User: The target is a glutaredoxin domain-containing protein from Bacilli.

Target sequence: MKTHAVLYTKPNCPACKMTTKWFDRLGYPYQNTYYGNADKSNTIDVSAEDKRKREWSQHKVERLKAKYHIQQLPLVKIVDDEGNLIEYWSGFRPNKINQYAN

Starting antibody Fv, numbered sequentially along each chain: VH: QVQLVQSGAEVKKPGASVKVSCKGSGYIFRLNYIHWVRQAPGQRLEWIGEILPKVRTTKYNQKFKGRVTLTVDISASTAYMELSSLRSEDTAVYYCARETVITFLDVLGIWGQGTLVTVSS VL: DVVMTQSPLSLPVTPGEPASISCRSSQSLFEFDPDSDLNWYLQKPGQSPQLLIYGNSNRFSGVPDRFSGSGSGTDFTLKISRVEAEDVGVYYCMQNFDPELTFGQGTKVEIK

The predicted pose of the binder on its target:
Amino acid sequence: MKTHAVLYTKPNCPACKMTTKWFDRLGYPYQNTYYGNADKSNTIDVSAEDKRKREWSQHKVERLKAKYHIQQLPLVKIVDDEGNLIEYWSGFRPNKINQYAN
Amino acid sequence: QVQLVQSGAEVKKPGASVKVSCKGSGYIFRLNYIHWVRQAPGQRLEWIGEILPKVRTTKYNQKFKGRVTLTVDISASTAYMELSSLRSEDTAVYYCARETVITFLDVLGIWGQGTLVTVSS
Amino acid sequence: DVVMTQSPLSLPVTPGEPASISCRSSQSLFEFDPDSDLNWYLQKPGQSPQLLIYGNSNRFSGVPDRFSGSGSGTDFTLKISRVEAEDVGVYYCMQNFDPELTFGQGTKVEIK
Repeated sequence: MKTHAVLYTKPNCPACKMTTKWFDRLGYPYQNTYYGNADKSNTIDVSAEDKRKREWSQHKVERLKAKYHIQQLPLVKIVDDEGNLIEYWSGFRPNKINQYAN
Repeated sequence: QVQLVQSGAEVKKPGASVKVSCKGSGYIFRLNYIHWVRQAPGQRLEWIGEILPKVRTTKYNQKFKGRVTLTVDISASTAYMELSSLRSEDTAVYYCARETVITFLDVLGIWGQGTLVTVSS
Repeated sequence: DVVMTQSPLSLPVTPGEPASISCRSSQSLFEFDPDSDLNWYLQKPGQSPQLLIYGNSNRFSGVPDRFSGSGSGTDFTLKISRVEAEDVGVYYCMQNFDPELTFGQGTKVEIK
């Protein structure tokens, strides 16, 4: 059964960086949805547009956390060739990654 | 091929309850949100609620709070929607739907065939 | 509560001609995100709804390329470049910005 990962990530997220790095090292295919404007450490909004961008991205991240009952990103979904969810987890889980990537 | 197959049509009297089933196949039932949506004759689609079978957490449209209960039987790969204190306005086709996976949340890609519930005296 | 308002509610069409359906939300749905919170469904006569467009502009699997979605903020449009007979049915927009999902009233497309 061929599978791939679907990731949801944000900036300033060490677990996100480790997760993508681990998939890259193992040559395992993945799609990454990156909420780049969700960086809460960037508190300077120079325009109303910048504030809206940040708030939208933060909203999307909060919805992911609430929906999947997780405290942190990344959210990692393992999906089969037909687009069916096989497993999901949050955070950096190298044992889980190794299970799917060879 | 993912399928959602619902139970048959029901006729109920006002004040009664109805329980509609939705059997999923072709995917891992416990990992995927099931939503319920209804459509009264000539009316728009109306979201009722959702359940994640693995943890059984639910969210309900406030309109139905207190009258609707969503449950699952994971061993049977079946979701249930029970609506109590039925009124004539509850006459509708009730659909179950599964979320798509690779997109953002709450996109309903796979739908059951619908279950007509008629409430009449 | 995010209110979705469609227009027109009834749309008689001639096969081969374009069609356009509008959807307006009571609050902004799409500005700066990789995913817009606006989706389109078609319910053909006697059938269950089927997903056409997700994330404002992405066609779902198996949906012909004559269907396209566009828009931003509060104003969204579904276009059918050349209507075919099998395109009859009721079209609904839906928002997934708020967890309590809401649909538009529907636009009934019929052959005139």

Model: The structures and binding effects described here, however plausible, are computed rather than measured.

User: Heavy Phe104 rests against target Lys60, Arg63 and Leu64, while light Pro34 grazes target Thr33, Tyr34 and Tyr35. Is heavy F104V + light P34G a help, a hindrance or neither?

Model: Neither, by prediction, so the starting design remains the incumbent, the best so far. The valine only brushes target Tyr8 and the glycine makes no lasting contact, suggesting that the phenylalanine's packing is dispensable.

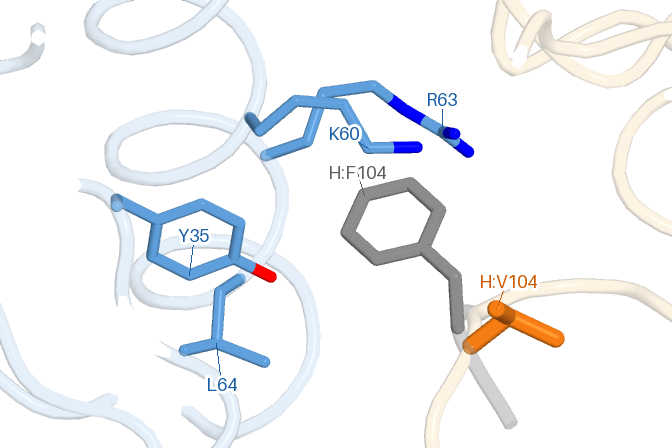
Heavy F104V, old side chain gray and new orange, with target Tyr35, Lys60, Arg63 and Leu64 in blue. Only one of the repeated predictions is pictured each time, with dashes for its possible hydrogen bonds; the discussion ignores those that don't recur across predictions.

User: Heavy Glu99 and light Asp37 form salt bridges with target Lys67 and Lys60, respectively. Does heavy E99Y + light D37W hold the target more firmly than the incumbent?

Model: No, about as firmly in the model. The tyrosine hydrogen-bonds to target Tyr68 and Lys77, and the tryptophan lies against target Trp56, His59 and Lys60. These contacts may just repay the lost bridges.

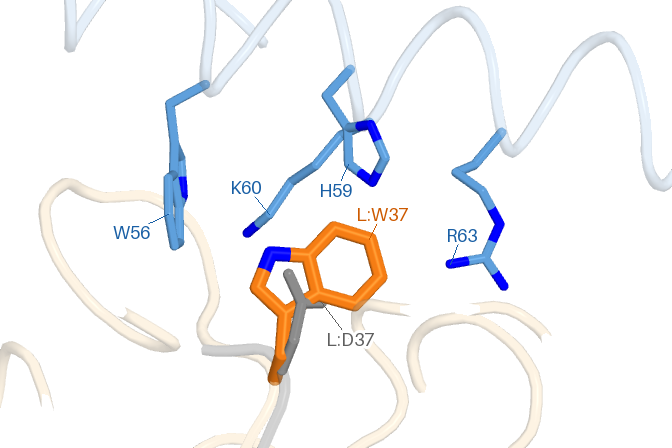
Light D37W with target Trp56, His59, Lys60 and Arg63.

User: Heavy Leu31 touches target Leu85 and Ile86, and light Asn96's backbone hydrogen-bonds to target Arg63. Does binding get worse or better with heavy L31F + light N96G?

Model: Worse, the prediction says. The phenylalanine also reaches target Glu87 and Tyr88, and the glycine keeps the backbone bond, but heavy Val101 loses target Lys77 and Leu85. The ring may displace the neighbouring loop, or glycine may loosen its own.

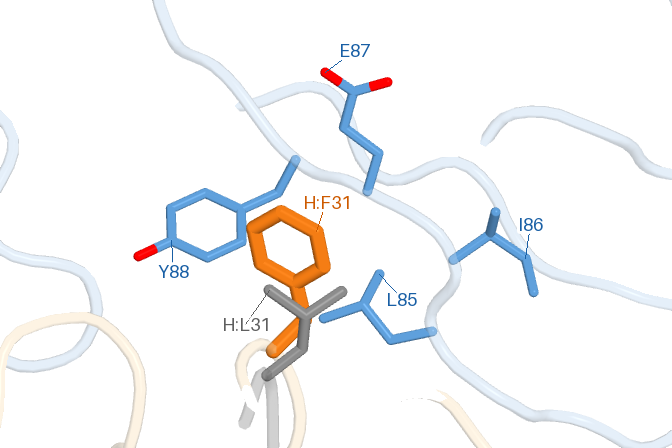
Heavy L31F with target Leu85, Ile86, Glu87 and Tyr88.

User: Light Phe97 lies against target Trp56 and His59, its backbone bonding to His59 and Arg63. Does heavy F104V + light F97Y, which also removes the ring beside target Lys60, favour binding or disfavour it?

Model: Neither, as computed. The tyrosine keeps the aromatic packing but not the Arg63 bond, and the valine has no stable contact. Either ring seems to suit light position 97.

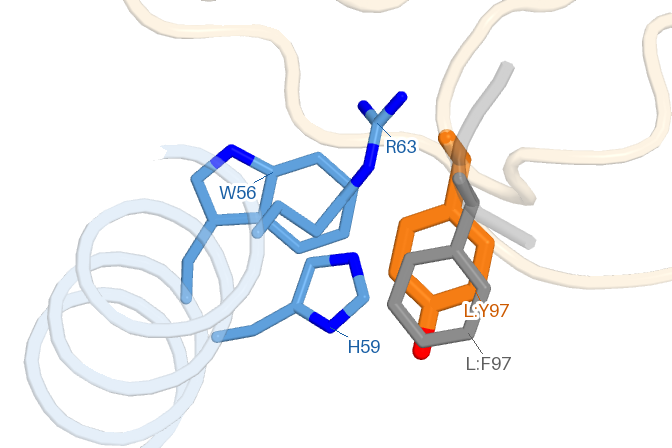
Light F97Y with target Trp56, His59 and Arg63.

User: Heavy Leu105 sits among target Arg63, Leu64, Lys67 and Tyr68; light Phe32 meets target Glu49, Arg52 and Lys53. Is binding better after heavy L105E + light F32D, or not?

Model: Not better; predicted to be about unchanged. The glutamate bridges to target Lys67 and Lys77, and the aspartate to Lys53, but heavy Glu50 and Thr57 lose target Lys67 and His69. Those losses, and the cost of stripping water from charges, may cancel the gains.

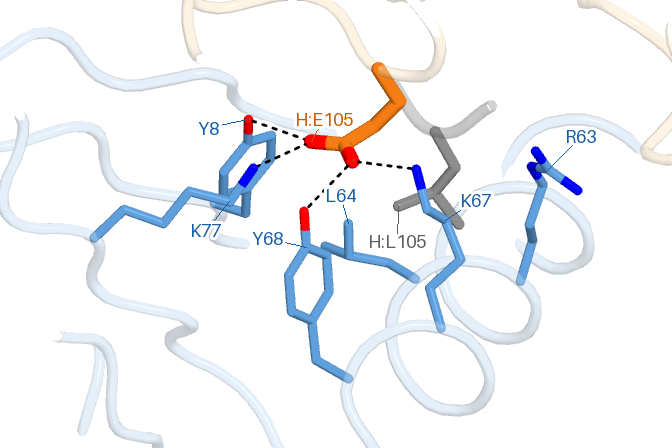
Heavy L105E with target Tyr8, Leu64, Lys67, Tyr68 and Lys77.

User: Light Phe30 only skims target Trp56, which light Phe97 contacts along with target His59. What is your verdict on light F30P + F97Y?

Model: A predicted help, and this mutant becomes the incumbent. The proline settles against target Trp56 and Lys60, while the tyrosine retains the old packing. Proline may steady light CDR1 against the tryptophan's flat face, though neither replacement is tested alone.

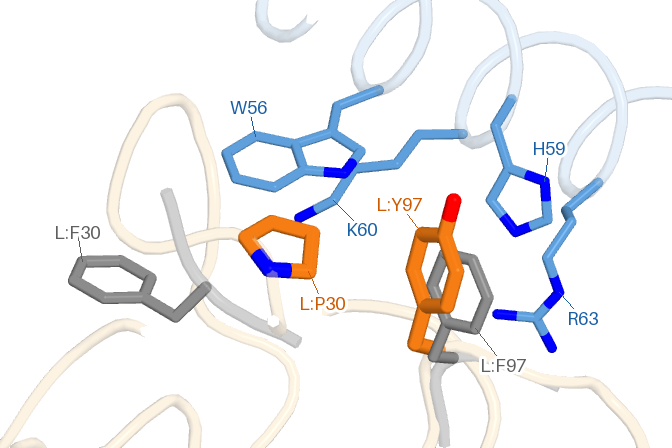
Light F30P + F97Y with target Trp56, His59, Lys60 and Arg63.

User: Light Pro34 now rests on target Thr33 and Tyr35, and light Ser36 grazes target Lys60. Does light P34H + S36Y leave the target more firmly bound?

Model: No, less firmly in the model. Neither new ring finds a steady partner, and heavy Phe104 loses target Lys60. This stretch of loop may accommodate bulky side chains poorly.

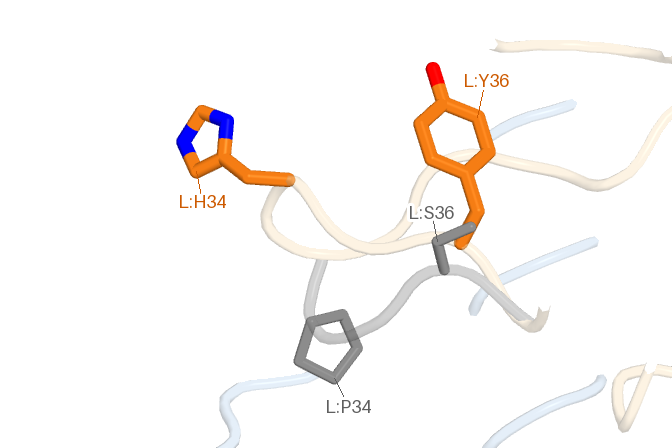
Light P34H + S36Y, with the old binder laid onto the new pose and no target residue near enough to draw.

User: Heavy Ile28 touches target Ile86. Heavy Val101 nestles against target Val79 and Leu85, its backbone bonding to Lys77. Is binding worse or better with heavy I28Y + V101I?

Model: Worse, by prediction. The tyrosine keeps target Ile86, but the isoleucine holds none of the valine's contacts. That suggests a fit too snug for an extra carbon, although the tyrosine may share the blame.

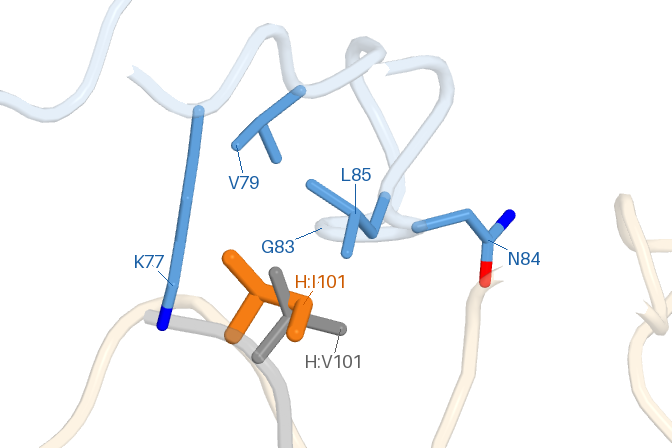
Heavy V101I with target Lys77, Val79, Gly83, Asn84 and Leu85.

User: Light Leu29 brushes target Trp56, and light Pro34 still sits on target Thr33 and Tyr35. Does light L29I + P34L favour binding or disfavour it?

Model: Disfavours it, as computed. The isoleucine has no lasting contact, while the new leucine keeps the proline's partners and adds target Trp56. The contacts don't explain the decline; altered loop shape might.

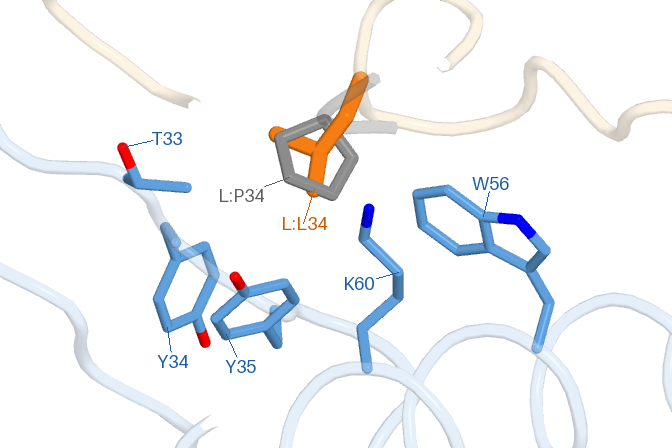
Light P34L with target Thr33, Tyr35 and Trp56.

User: Heavy Phe104 now meets target Tyr35 and Lys60, and light Phe32 meets target Lys53 and Trp56. Is binding better after heavy F104G + light F32Y, or not?

Model: Better, the prediction says, and both replacements join the incumbent. The glycine has no stable contact and the tyrosine keeps the same partners, so the contacts leave the gain unexplained. Glycine might let heavy CDR3 relax, or the hydroxyl might suit the polar surroundings of target Lys53.

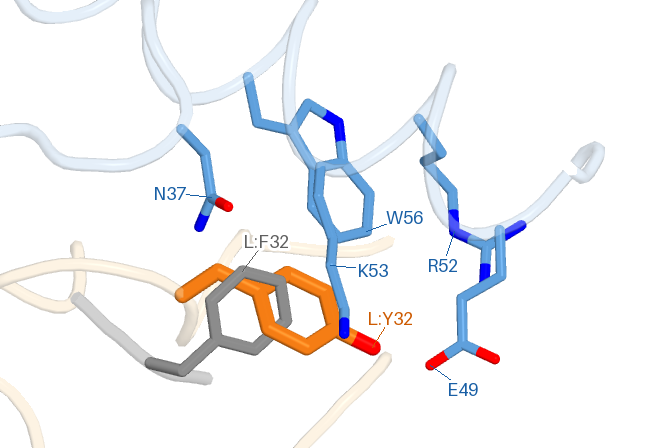
Light F32Y with target Glu49, Arg52, Lys53 and Trp56.

User: Light Pro30 touches target Trp56; light Tyr97 holds target His59 through packing and a backbone bond. Is light P30Y + Y97Q a help, a hindrance or neither?

Model: Neither, really, in the model. The new tyrosine spans target Trp56, His59 and Lys60, while the glutamine merely skims His59 and Arg63. A ring gained on this helix may offset the ring removed.

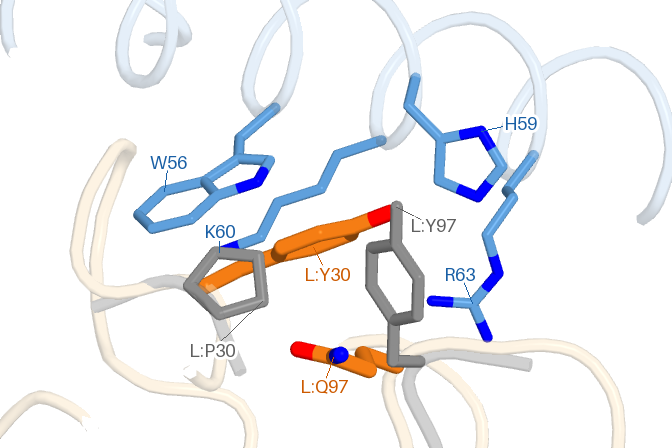
Light P30Y + Y97Q with target Trp56, His59, Lys60 and Arg63.

User: Heavy Tyr33 leans on target Lys67 and hydrogen-bonds to its backbone; light Asn96's backbone bonds to target Arg63. Does heavy Y33H + light N96D bind more firmly than the incumbent?

Model: No, about as firmly, by prediction. Both keep those contacts, and the histidine adds target Tyr68. Elsewhere, heavy Asn32 gains target Leu85 while heavy Thr57 loses target His69, so gains and losses may balance.

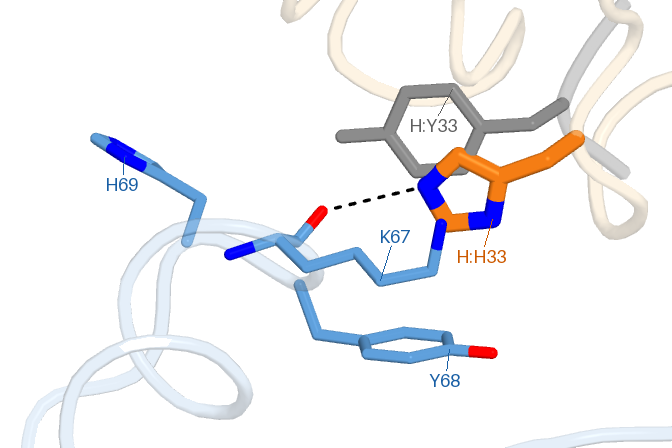
Heavy Y33H with target Lys67, Tyr68 and His69.

User: Heavy Val101 contacts target Lys77 and Leu85, and light Tyr32 lies against target Lys53 and Trp56. Does binding get worse or better with heavy V101W + light Y32V?

Model: Far worse, as modelled. The tryptophan reaches target His4, Val6, Val79 and Gly83 but gives up Leu85 and the backbone bond to Lys77. The light-chain valine keeps the tyrosine's partners and adds target Asn37. Tryptophan is probably too large for the original niche, though losing the light-chain ring may also hurt.

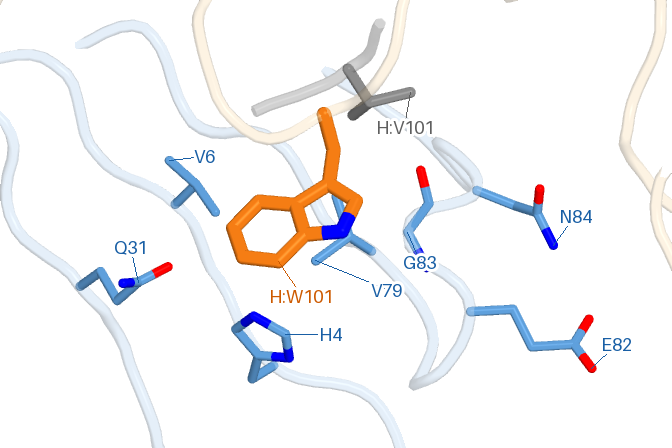
Heavy V101W with target His4, Val6, Val79 and Gly83.

User: Heavy Asn32 scarcely reaches target Leu85, while heavy Tyr33 holds target Lys67. Does heavy N32H + Y33H favour binding or disfavour it?

Model: Favours it, by prediction, making this mutant the incumbent. Heavy His32 fits against target Asn84 and Leu85 and bonds to the latter's backbone; heavy His33 keeps target Lys67 and adds Tyr68. Histidine's compact ring can both pack and hydrogen-bond. Since the earlier mutant with heavy Y33H is level, N32H or the pairing probably matters most.

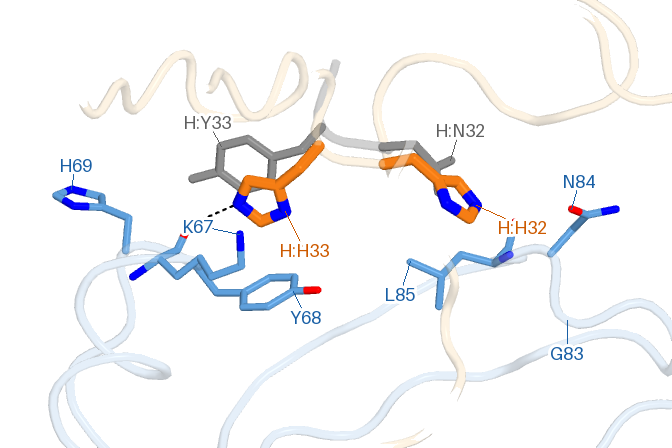
Heavy N32H + Y33H with target Lys67, Tyr68, Asn84 and Leu85.

User: Heavy Glu50 forms a salt bridge with target Lys67, and heavy Thr103 grazes target Gln31. What is your verdict on heavy E50Y + T103G?

Model: A help in the model, and both replacements are carried forward. The tyrosine lies along target Lys67, and the glycine brushes Val6, Tyr8 and Gln31. Heavy Asp106 gains bonds to target Tyr68 and Lys77, though heavy Leu105 loses packing. With heavy Glu99 and Asp106 pairing with target Lys67, another acid may be redundant, and glycine may let the loop resettle.

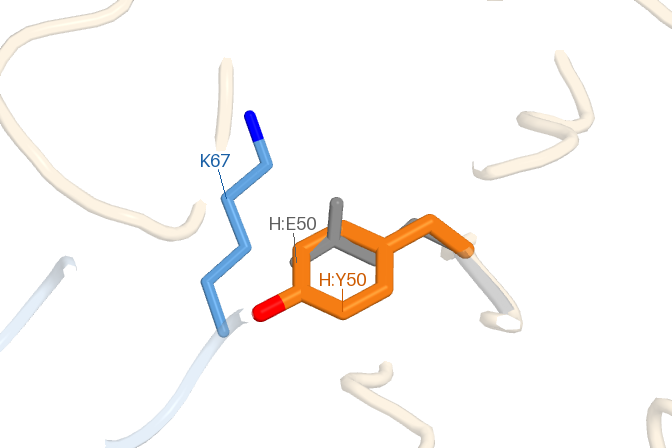
Heavy E50Y with target Lys67.

User: Light Asp33 touches target Tyr35, and light Asp35's backbone bonds to target Lys60. Does light D33G + D35I leave the target more firmly bound?

Model: No, about as firmly, as computed. The glycine loses contact, and the isoleucine only skims target Thr33, Trp56 and Lys60. These aspartates apparently contribute little.

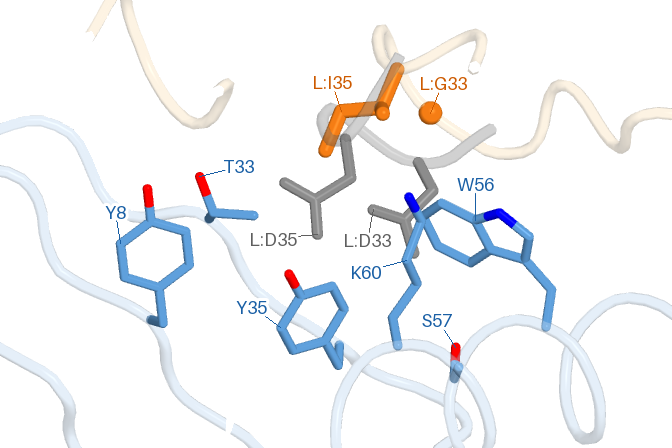
Light D33G + D35I with target Thr33, Tyr35, Trp56 and Lys60.

User: With light Asp33 on target Tyr35 and light Asn96's backbone bonded to target Arg63, is binding better after light D33G + N96D, or not?

Model: Not better; predicted to stay level. The new aspartate adds a salt bridge to target Arg63, but the glycine loses Tyr35, and light Pro30 and Asp35 let go of target Lys60. The trade may simply be even.

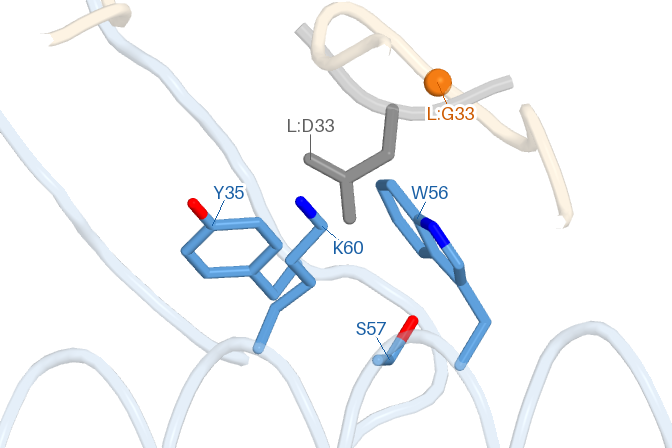
Light D33G with target Tyr35, Trp56, Ser57 and Lys60.

User: Which design comes out best overall?

Model: The incumbent carrying heavy N32H + Y33H + E50Y + T103G + F104G and light F30P + F32Y + F97Y. It is predicted to bind far better than the start, with a confidently modelled interface.

Its sequence: VH: QVQLVQSGAEVKKPGASVKVSCKGSGYIFRLHHIHWVRQAPGQRLEWIGYILPKVRTTKYNQKFKGRVTLTVDISASTAYMELSSLRSEDTAVYYCARETVIGGLDVLGIWGQGTLVTVSS VL: DVVMTQSPLSLPVTPGEPASISCRSSQSLPEYDPDSDLNWYLQKPGQSPQLLIYGNSNRFSGVPDRFSGSGSGTDFTLKISRVEAEDVGVYYCMQNYDPELTFGQGTKVEIK

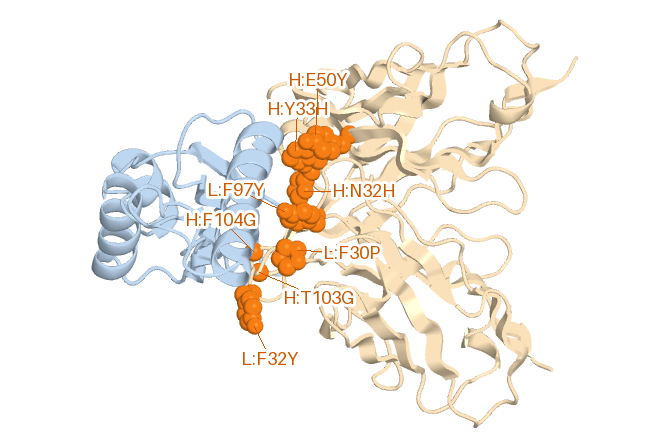
The whole final complex, target pale blue and binder pale orange, with side chains that differ from the start as orange spheres.

User: What does this target want from a binder?

Model: The predictions favour both acids and rings around target Lys67 and Tyr68: heavy Glu99 and Asp106 supply charge, and heavy His33 and Tyr50 supply packing. Along target Gly83 to Ile86, they favour aliphatic side chains at heavy 28, 31 and 101, with heavy His32 bonding to the target backbone. Glycines at heavy 103 and 104 appear to suit the loop.

On the target helix running through Lys53, Trp56, His59 and Lys60, they favour light Pro30 and tyrosines at light 32 and 97, with light Asn96's backbone holding target Arg63.

They argue against enlarging heavy Val101 above all, and against extra bulk at heavy 31 or light 34. Added salt bridges bring no dependable predicted gain. Because the replacements come in pairs, each single-position preference remains an inference.